Shaping a minibinder for an IrrE N-terminal-like domain

The target is an IrrE N-terminal-like domain-containing protein from Paucilactobacillus: MDDIVIDLCNYAMKHNIGFILTKHLDSSTVAAANTESRTIIVNTNYKDKRQIPLQFAHEIGHIVNGDHSMRALYFTPSRYGIELKANITALNLLAPYYLEDKPDEYVDVDSFMEMFAVPEHLRDAAEQVLYSND

The starting binder has 71 residues: MSKIEKKAKKLIKKVKKKLKKLKEKGKEGSEKYQILKFIYDMLRLILPNIEKGDPDPRDDPLLENFAKAIQ

Predicted structure:
């Protein structure tokens, strides 16, 4: 199991968030959250393994942000509404792993987005997360 | 009743039966039980919107994948 995914599991547990990591879903099935039960399903059989941490962090973001829904919330790369807020939360959770042991002159949004397969719609959010501390 | 509604209800019944059998065998602590319980709870969450005729387009692929995961 990826060390980042393990850390996200620990983060979720600290926030009273339940999760199921499973290989038994189709390779195209994205992560989803049940905000009523505060539980997340993550497909570790997902076709692009680089994106699994982002999908998990996104669903954690829905729950931490207090998004309440009487329906499943699926990983969605939208740059609008509650999906954007969840994606910003997710990118903030992942940025430290990209930045670990990296000199500032080597920080580059393209390599960050490549590391986690961040969808192009989220480029502005990724730039904000990486560069706003300057 | 729509096809997705029939599929969801059929799957809820199957998962409920499997959960009952695992509970009878004292396996409520097993990983299999935890996965099935999550699937059951998710199905119960999405069913009302399906019954109202307002499913998420991704609910149907999820139901198919849950059916495979239960087998």
């Amino acid at each position: 199991m990826d060390d980042i995914v393990i850390d996200l599991c620990n983060y979720a547990m600290k926030h009273n968030i339940g999760f199921i990591l499973t290989k038994h879903l189709d390779s195209s099935t994205v992560a989803a959250a049940n905000t009523e039960s505060r539980t997340i399903i993550v497909n570790t059989n997902y076709k692009d393994k680089r994106q699994i941490p982002l999908q998990f962090a996104h669903e954690i973001g829905h729950i931490v942000n207090g998004d309440h829904s009487m329906r499943a919330l699926y990983f969605t790369p939208s740059r609008y509404g509650i999906e954007l807020k969840a994606n910003i939360t997710a990118l903030n959770l992942l940025a430290p792993y990209y930045l670990e042991d990296k000199p500032d002159e080597y920080v580059d949004v393209d390599s960050f987005m490549e590391m986690f397969a961040v969808p192009e719609h989220l480029r502005d959010a990724a730039e904000q997360v990486l560069y706003s501390n300057d | 009743m729509s096809k997705i509604e029939k599929k969801a209800k059929k799957l809820i019944k199957k998962v409920k039966k499997k959960l009952k059998k695992l509970k009878e065998k004292g396996k409520e602590g097993s990983e299999k039980y935890q996965i099935l319980k999550f699937i059951y709870d998710m199905l119960r969450l999405i069913l009302p919107n399906i019954e109202k005729g307002d499913p998420d387009p991704r609910d149907d692929p999820l139901l198919e994948n849950f059916a495979k995961a239960i087998q």

The site on the target includes a hydrophobic strand surface around Ile20 and Ile41, a loop from Lys23 to Val30, acidic Glu36, and a stretch from Met70 to Tyr74. The binder meets it with helix 2, helix 3 and the loop between them. All structures and binding effects here are model predictions, not experimental findings. Each mutant carries one or more swaps in the binder and is compared with the parent, the best design so far.

Mutant 1. F38Q/N49Y changes two helix 2 residues. Phe38 rests on the target's Ile20, Thr39, Ile40 and Ile41, while Asn49 hydrogen-bonds to the target's Met70 backbone and touches Arg71. The mutant ranks far worse, with no reliable binding pose. A polar amide probably suits the hydrophobic patch poorly, though either swap could be responsible.

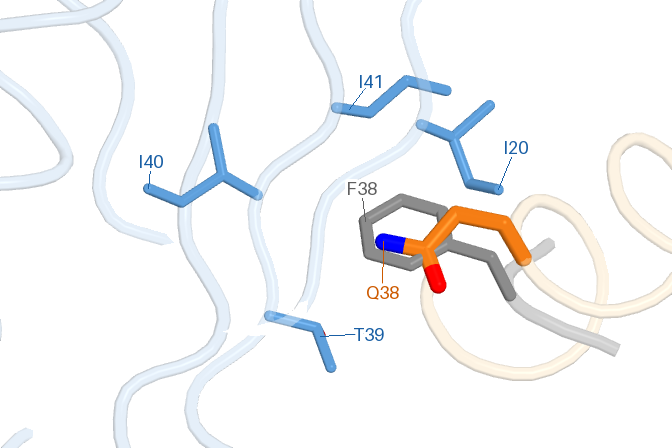
F38Q is shown with the old side chain in gray, the new one in orange, and target Ile20, Thr39, Ile40 and Ile41 in blue. Each close-up shows one of several predicted models, with close polar atoms joined by dashes; the description keeps to bonds found in a majority of the models.

Mutant 2. A69G removes a helix 3 methyl group that only grazes the target's Leu25. The ranking is essentially unchanged, and the parent stays. Glycine brushes target His24, Leu25 and Asp26, so the methyl seems to contribute little.

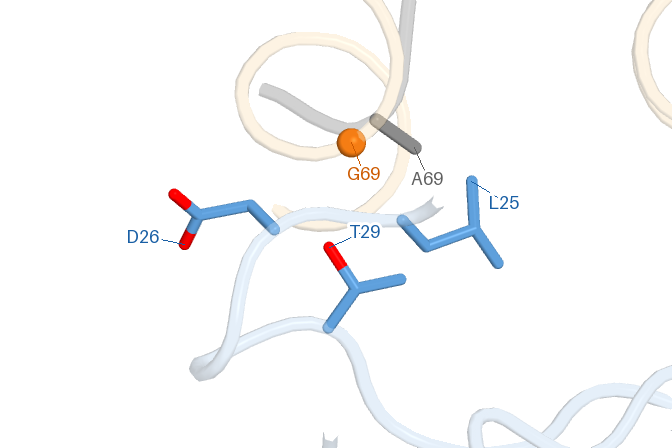
A69G is shown near target Leu25, Asp26 and Thr29, with the old binder laid onto the new pose.

Mutant 3. F38L/R58I/L62S replaces the ring on the hydrophobic patch and two helix 3 residues lying against the target's Tyr74. Arg58 also hydrogen-bonds to the target's Phe75 backbone. This design is far inferior by the score, and its placement is uncertain. Two parts of the interface change together, so the loss cannot be assigned to one swap.

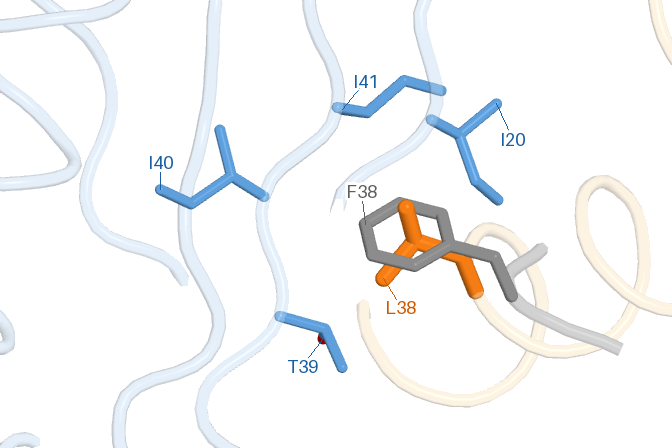
F38L is shown with target Ile20, Thr39, Ile40 and Ile41.

Mutant 4. Q34E/F38M/A69Q alters Phe38 along with Gln34 and Ala69, which lightly touch the target's Ile20 and Leu25, respectively. It ranks far worse and has no dependable pose. Phe38 has the most packing to lose, making it the likeliest cause.

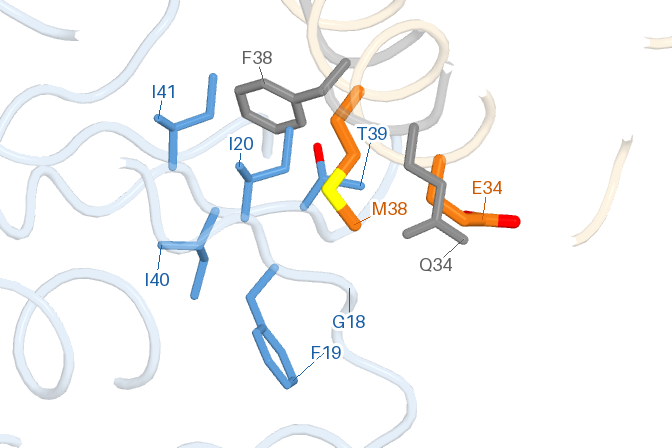
F38M and Q34E are shown with target Ile20, Thr39, Ile41 and their neighbors.

Mutant 5. In I35S/D41S/L62E, Ile35 and Asp41 of helix 2 start out skimming the target's Ile20 and Asn34, and Leu62 leans on its Tyr74. The result ranks worse. Ser35 gains a hydrogen bond to target Thr22, binder Glu31 gains one to target His24, and Glu62 still meets Tyr74. The new bonds may not repay the loss of two hydrophobic side chains.

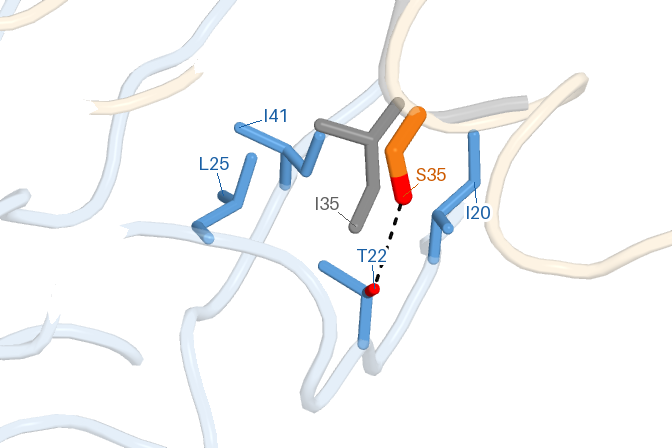
I35S is shown near target Ile20, Thr22, Leu25 and Ile41, with the old binder laid onto the new pose.

Mutant 6. R58M/D59V/F66V lies wholly in helix 3. Arg58 contacts the target's Tyr74 and Phe75, Asp59 hydrogen-bonds to that tyrosine, and Phe66 sits against target Ile41. By the score the mutant is far inferior, and no convincing pose emerges. Lost hydrogen bonds, reduced packing and valine's poor fit to helices could all contribute.

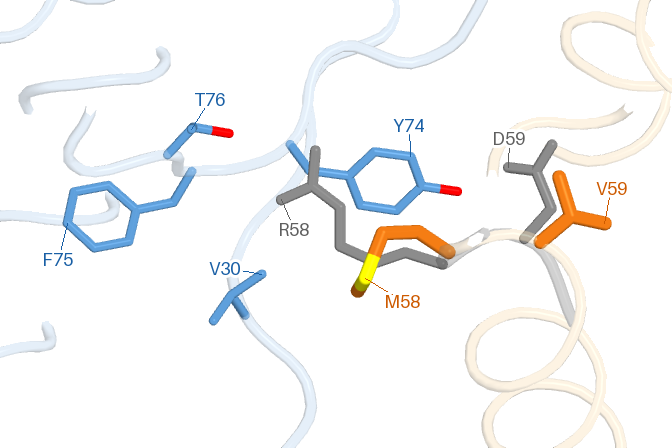
R58M and D59V are shown near target Tyr74, Phe75 and Thr76, with the mutant laid onto the parent's pose.

Mutant 7. F38L now comes alone, replacing the ring that covers the target's Ile20 and Thr39 to Ile41. It ranks far worse, without a reliable pose. This swap is enough to cause a loss like that of mutant 3. Leucine is hydrophobic, but presumably too small to cover the same surface.

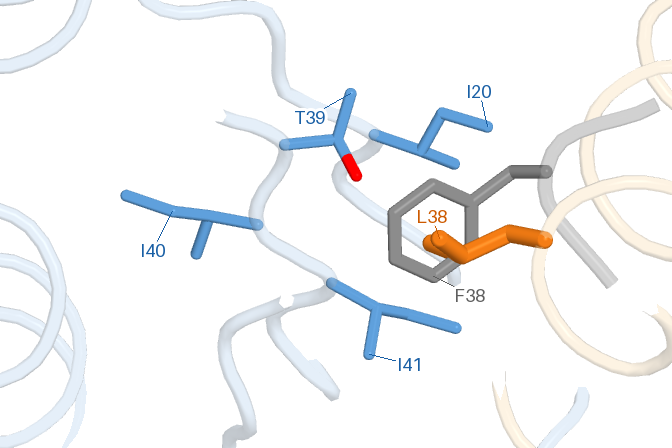
The single swap F38L is shown with target Ile20, Thr39, Ile40 and Ile41.

Mutant 8. F38M puts a longer, flexible side chain in place of the same ring. The design is far inferior by the score, again with no settled placement. Together with leucine, methionine suggests that the patch needs a broad, rigid face as well as hydrophobicity.

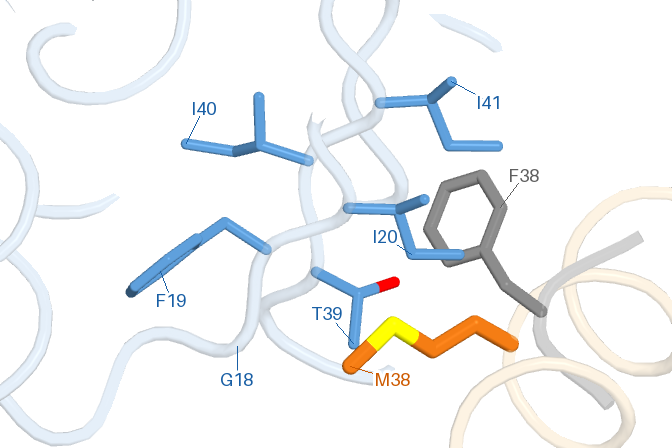
F38M is shown with target Ile20, Thr39, Ile41 and their neighbors.

Mutant 9. N49I removes the amide that bonds to the target's Met70 backbone and touches Arg71. This ranks worse, and the pose becomes uncertain. The isoleucine side chain cannot hydrogen-bond, nor does tyrosine in mutant 1 reproduce the short amide, so that backbone bond probably helps position helix 2.

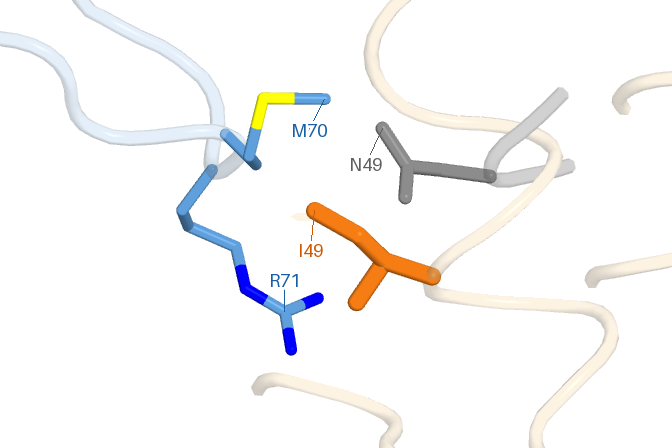
N49I is shown with target Met70 and Arg71.

Mutant 10. L45I/N65Q makes a conservative swap in each contacting helix. Leu45 touches the target's Asn34, Glu36, Met70 and Arg71, while Asn65 lies against its Leu25 and Asp26 and hydrogen-bonds to Thr29. The mutant ranks better and becomes the parent. Ile45 keeps only the Arg71 contact, which binder Asn49 loses. Gln65 rests on target Thr29 and bonds to the Val30 backbone. Its extra reach may explain the gain, but the swaps are not separated.

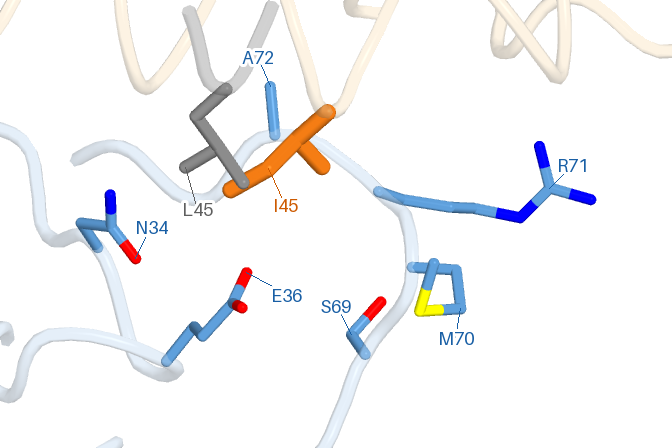
L45I is shown with target Asn34, Glu36, Met70, Arg71 and Ala72.

Mutant 11. D56S/F66Y changes loop residue Asp56, now salt-bridged to the target's Arg71, and Phe66, which has no lasting target contact in this parent. The pair is inferior by the score. Ser56 still touches Arg71 without the charge pairing, and Tyr66 grazes target Thr29 and Ala32. The cost could come from the lost bridge or the added hydroxyl on the ring.

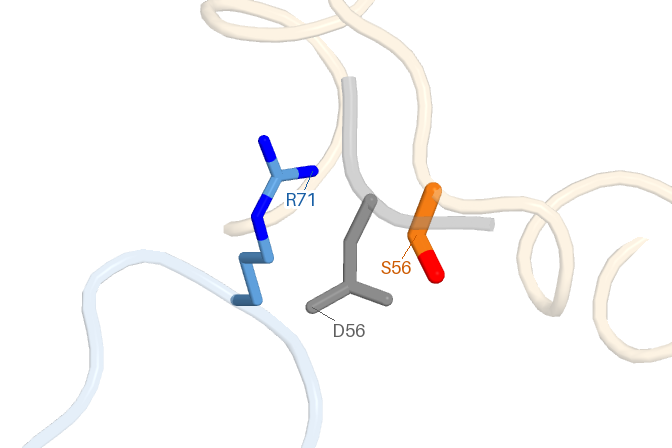
D56S is shown with target Arg71.

Mutant 12. Q34K places a positive charge where glutamine skims the target's Ile20. It ranks worse. Lysine makes the same faint contact, so the contacts do not explain the drop.

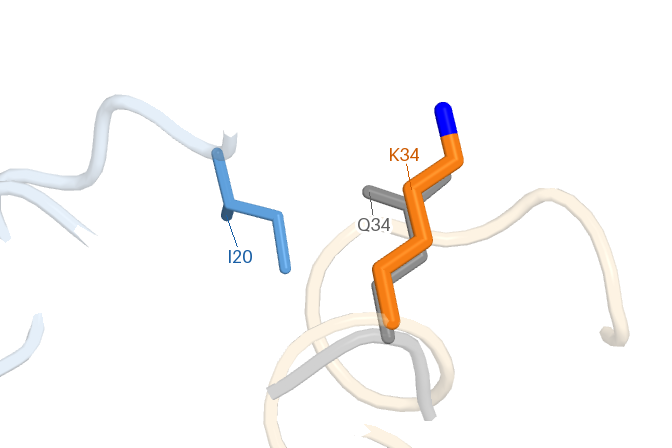
Q34K is shown with target Ile20.

Mutant 13. R58L/K68N/A69T alters helix 3. Here Arg58 lies on the target's Tyr74 and pairs with its Glu83, Lys68 pairs with its Asp26, and Ala69 brushes its Leu25. The design ranks far worse and lacks a trustworthy pose. Removing both salt bridges at once is a plausible cause, though no single swap is isolated.

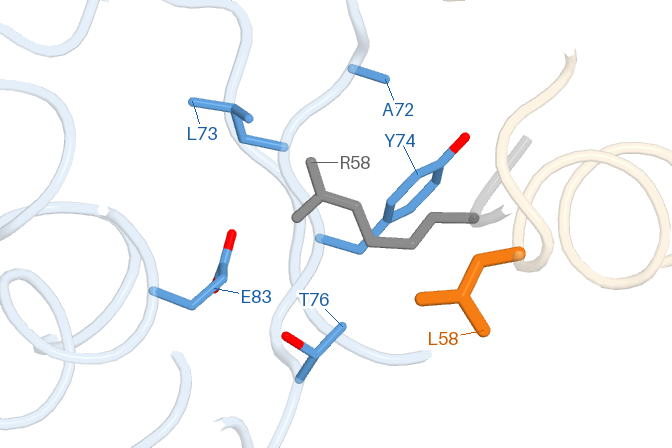
R58L is shown with target Tyr74, Thr76 and Glu83.

Mutant 14. D54S/R58A/P61K changes Arg58 again, along with Pro61, which grazes the target's Tyr74, and loop residue Asp54, which holds target Arg71 by a salt bridge and a backbone hydrogen bond. The score marks it inferior. Ala58 and Lys61 both touch Tyr74, but Ser54 makes no lasting contact and binder Ile45 also leaves Arg71. A loosened hold on that arginine may be the main cost.

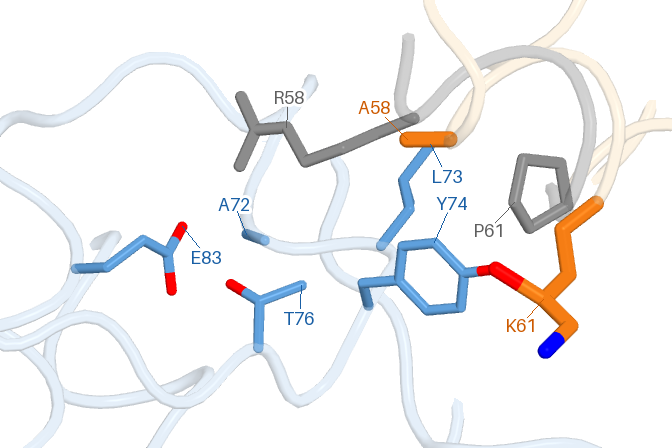
R58A and P61K are shown with target Leu73, Tyr74, Thr76 and Glu83.

Mutant 15. P48R replaces a helix 2 proline that has no consistent contact with the target. It ranks better and is carried forward. Arg48 forms a salt bridge with target Glu36, a likely source of the gain. Removing a proline may also steady the helix.

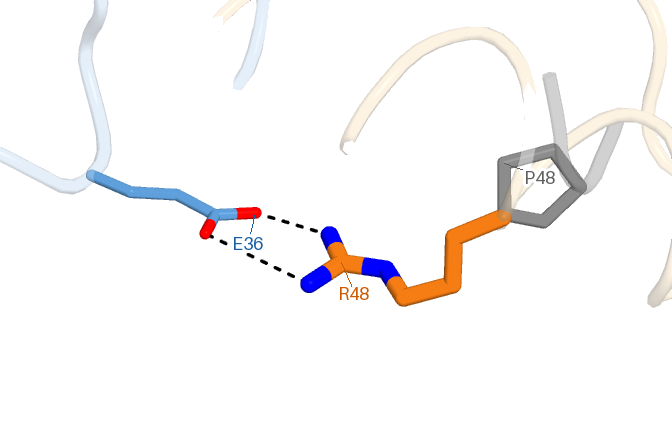
P48R is shown with target Glu36.

Mutant 16. K3P/D56S/R58G changes Lys3, away from the interface in helix 1, and Asp56, which pairs with the target's Arg71. Arg58 by now only grazes target Arg71 and Thr76. The mutant is superior by the score and takes over as parent. Pro3 makes no steady contact, and Ser56 and Gly58 make only faint ones. However, binder Ile46 and Leu62 now pack against target Ala72, and Pro61 against Tyr74. Smaller side chains may let the binder settle closer, though no one swap can be credited. Evidently this design can do without both Arg58 and the Asp56 salt bridge.

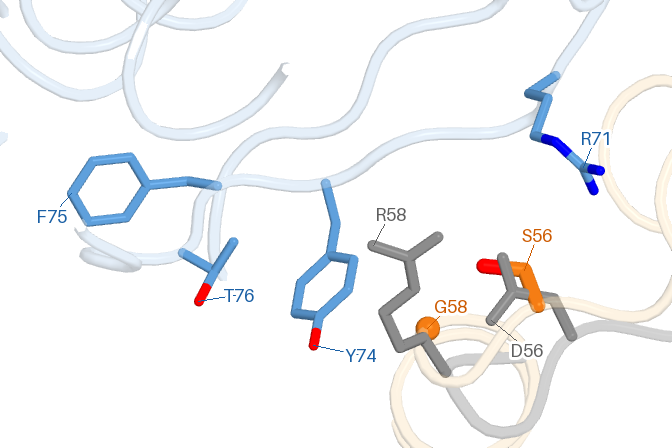
R58G and D56S are shown with target Arg71, Tyr74, Phe75 and Thr76.

Mutant 17. Q65T shortens the residue that rests on the target's Thr29 and bonds to its Val30 backbone. This one ranks worse. Threonine keeps the Thr29 contact but loses the bond, which asparagine also lacked, supporting the idea that glutamine's length matters.

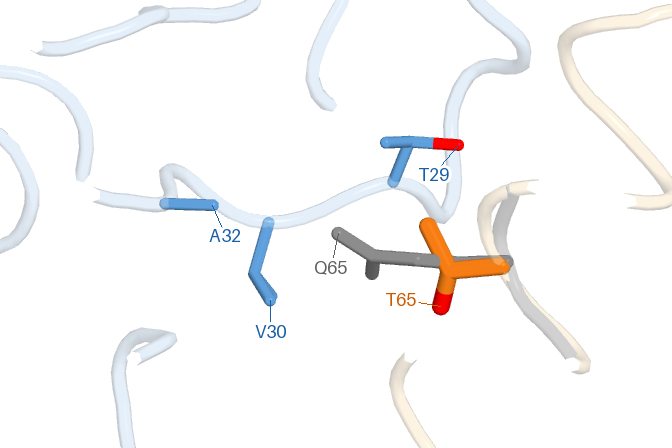
Q65T is shown with target Thr29, Val30 and Ala32.

Mutant 18. E31K reverses the charge of a helix 2 residue that hydrogen-bonds to the target's Thr22. The two designs rank about equally, and the parent is kept. Lys31 bonds to the target's Leu21 backbone instead, so one polar contact apparently substitutes for another.

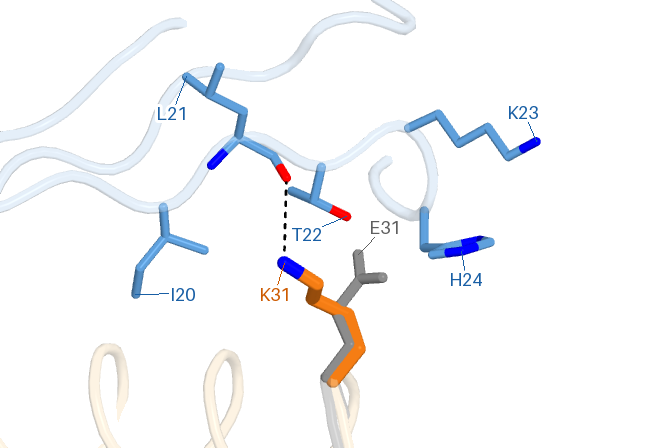
E31K is shown with target Leu21, Thr22 and their neighbors.

The best design overall is mutant 16, which carries K3P/L45I/P48R/D56S/R58G/N65Q. It ranks far better than the start and has a confidently predicted interface: MSPIEKKAKKLIKKVKKKLKKLKEKGKEGSEKYQILKFIYDMLRIILRNIEKGDPSPGDDPLLEQFAKAIQ

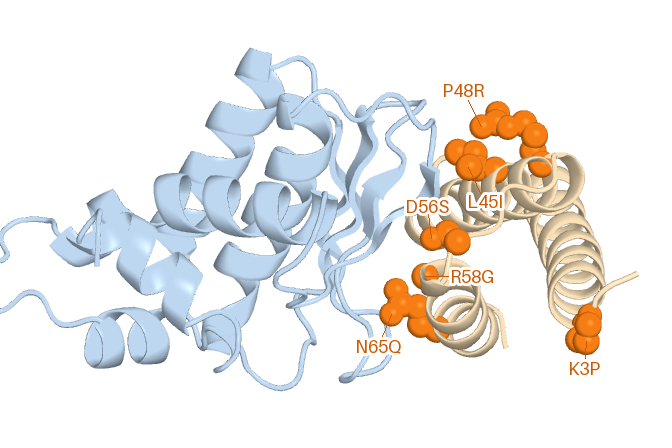
The final complex is shown with the target in pale blue, the binder in pale orange, and side chains that differ from the start as orange spheres.

For this target, the predictions favor phenylalanine at binder position 38, covering the target's Ile20, Ala32, Ala33 and Thr39 to Ile41. Hydrophobic binder residues extend that core: Ile35 meets target Thr22 and Ile41, while Met42, Ile46 and Leu62 gather around target Ala72. Binder Pro61 and Leu62 cover target Tyr74.

Around the core, the predictions favor polar side chains of matching charge and reach. Binder Arg48 pairs with target Glu36, Asp54 with Arg71, and Lys68 with Asp26, although only Arg48 is tested alone. Binder Asn49 and Gln65 supply amides to the target backbone at Met70 and Val30. Small residues are accommodated at binder positions 56 and 58, and positions 31 and 69 tolerate the single swaps tried. The changes to avoid are an aliphatic replacement for Phe38, a hydrophobic one for Asn49, a shorter side chain at 65 and lysine at 34.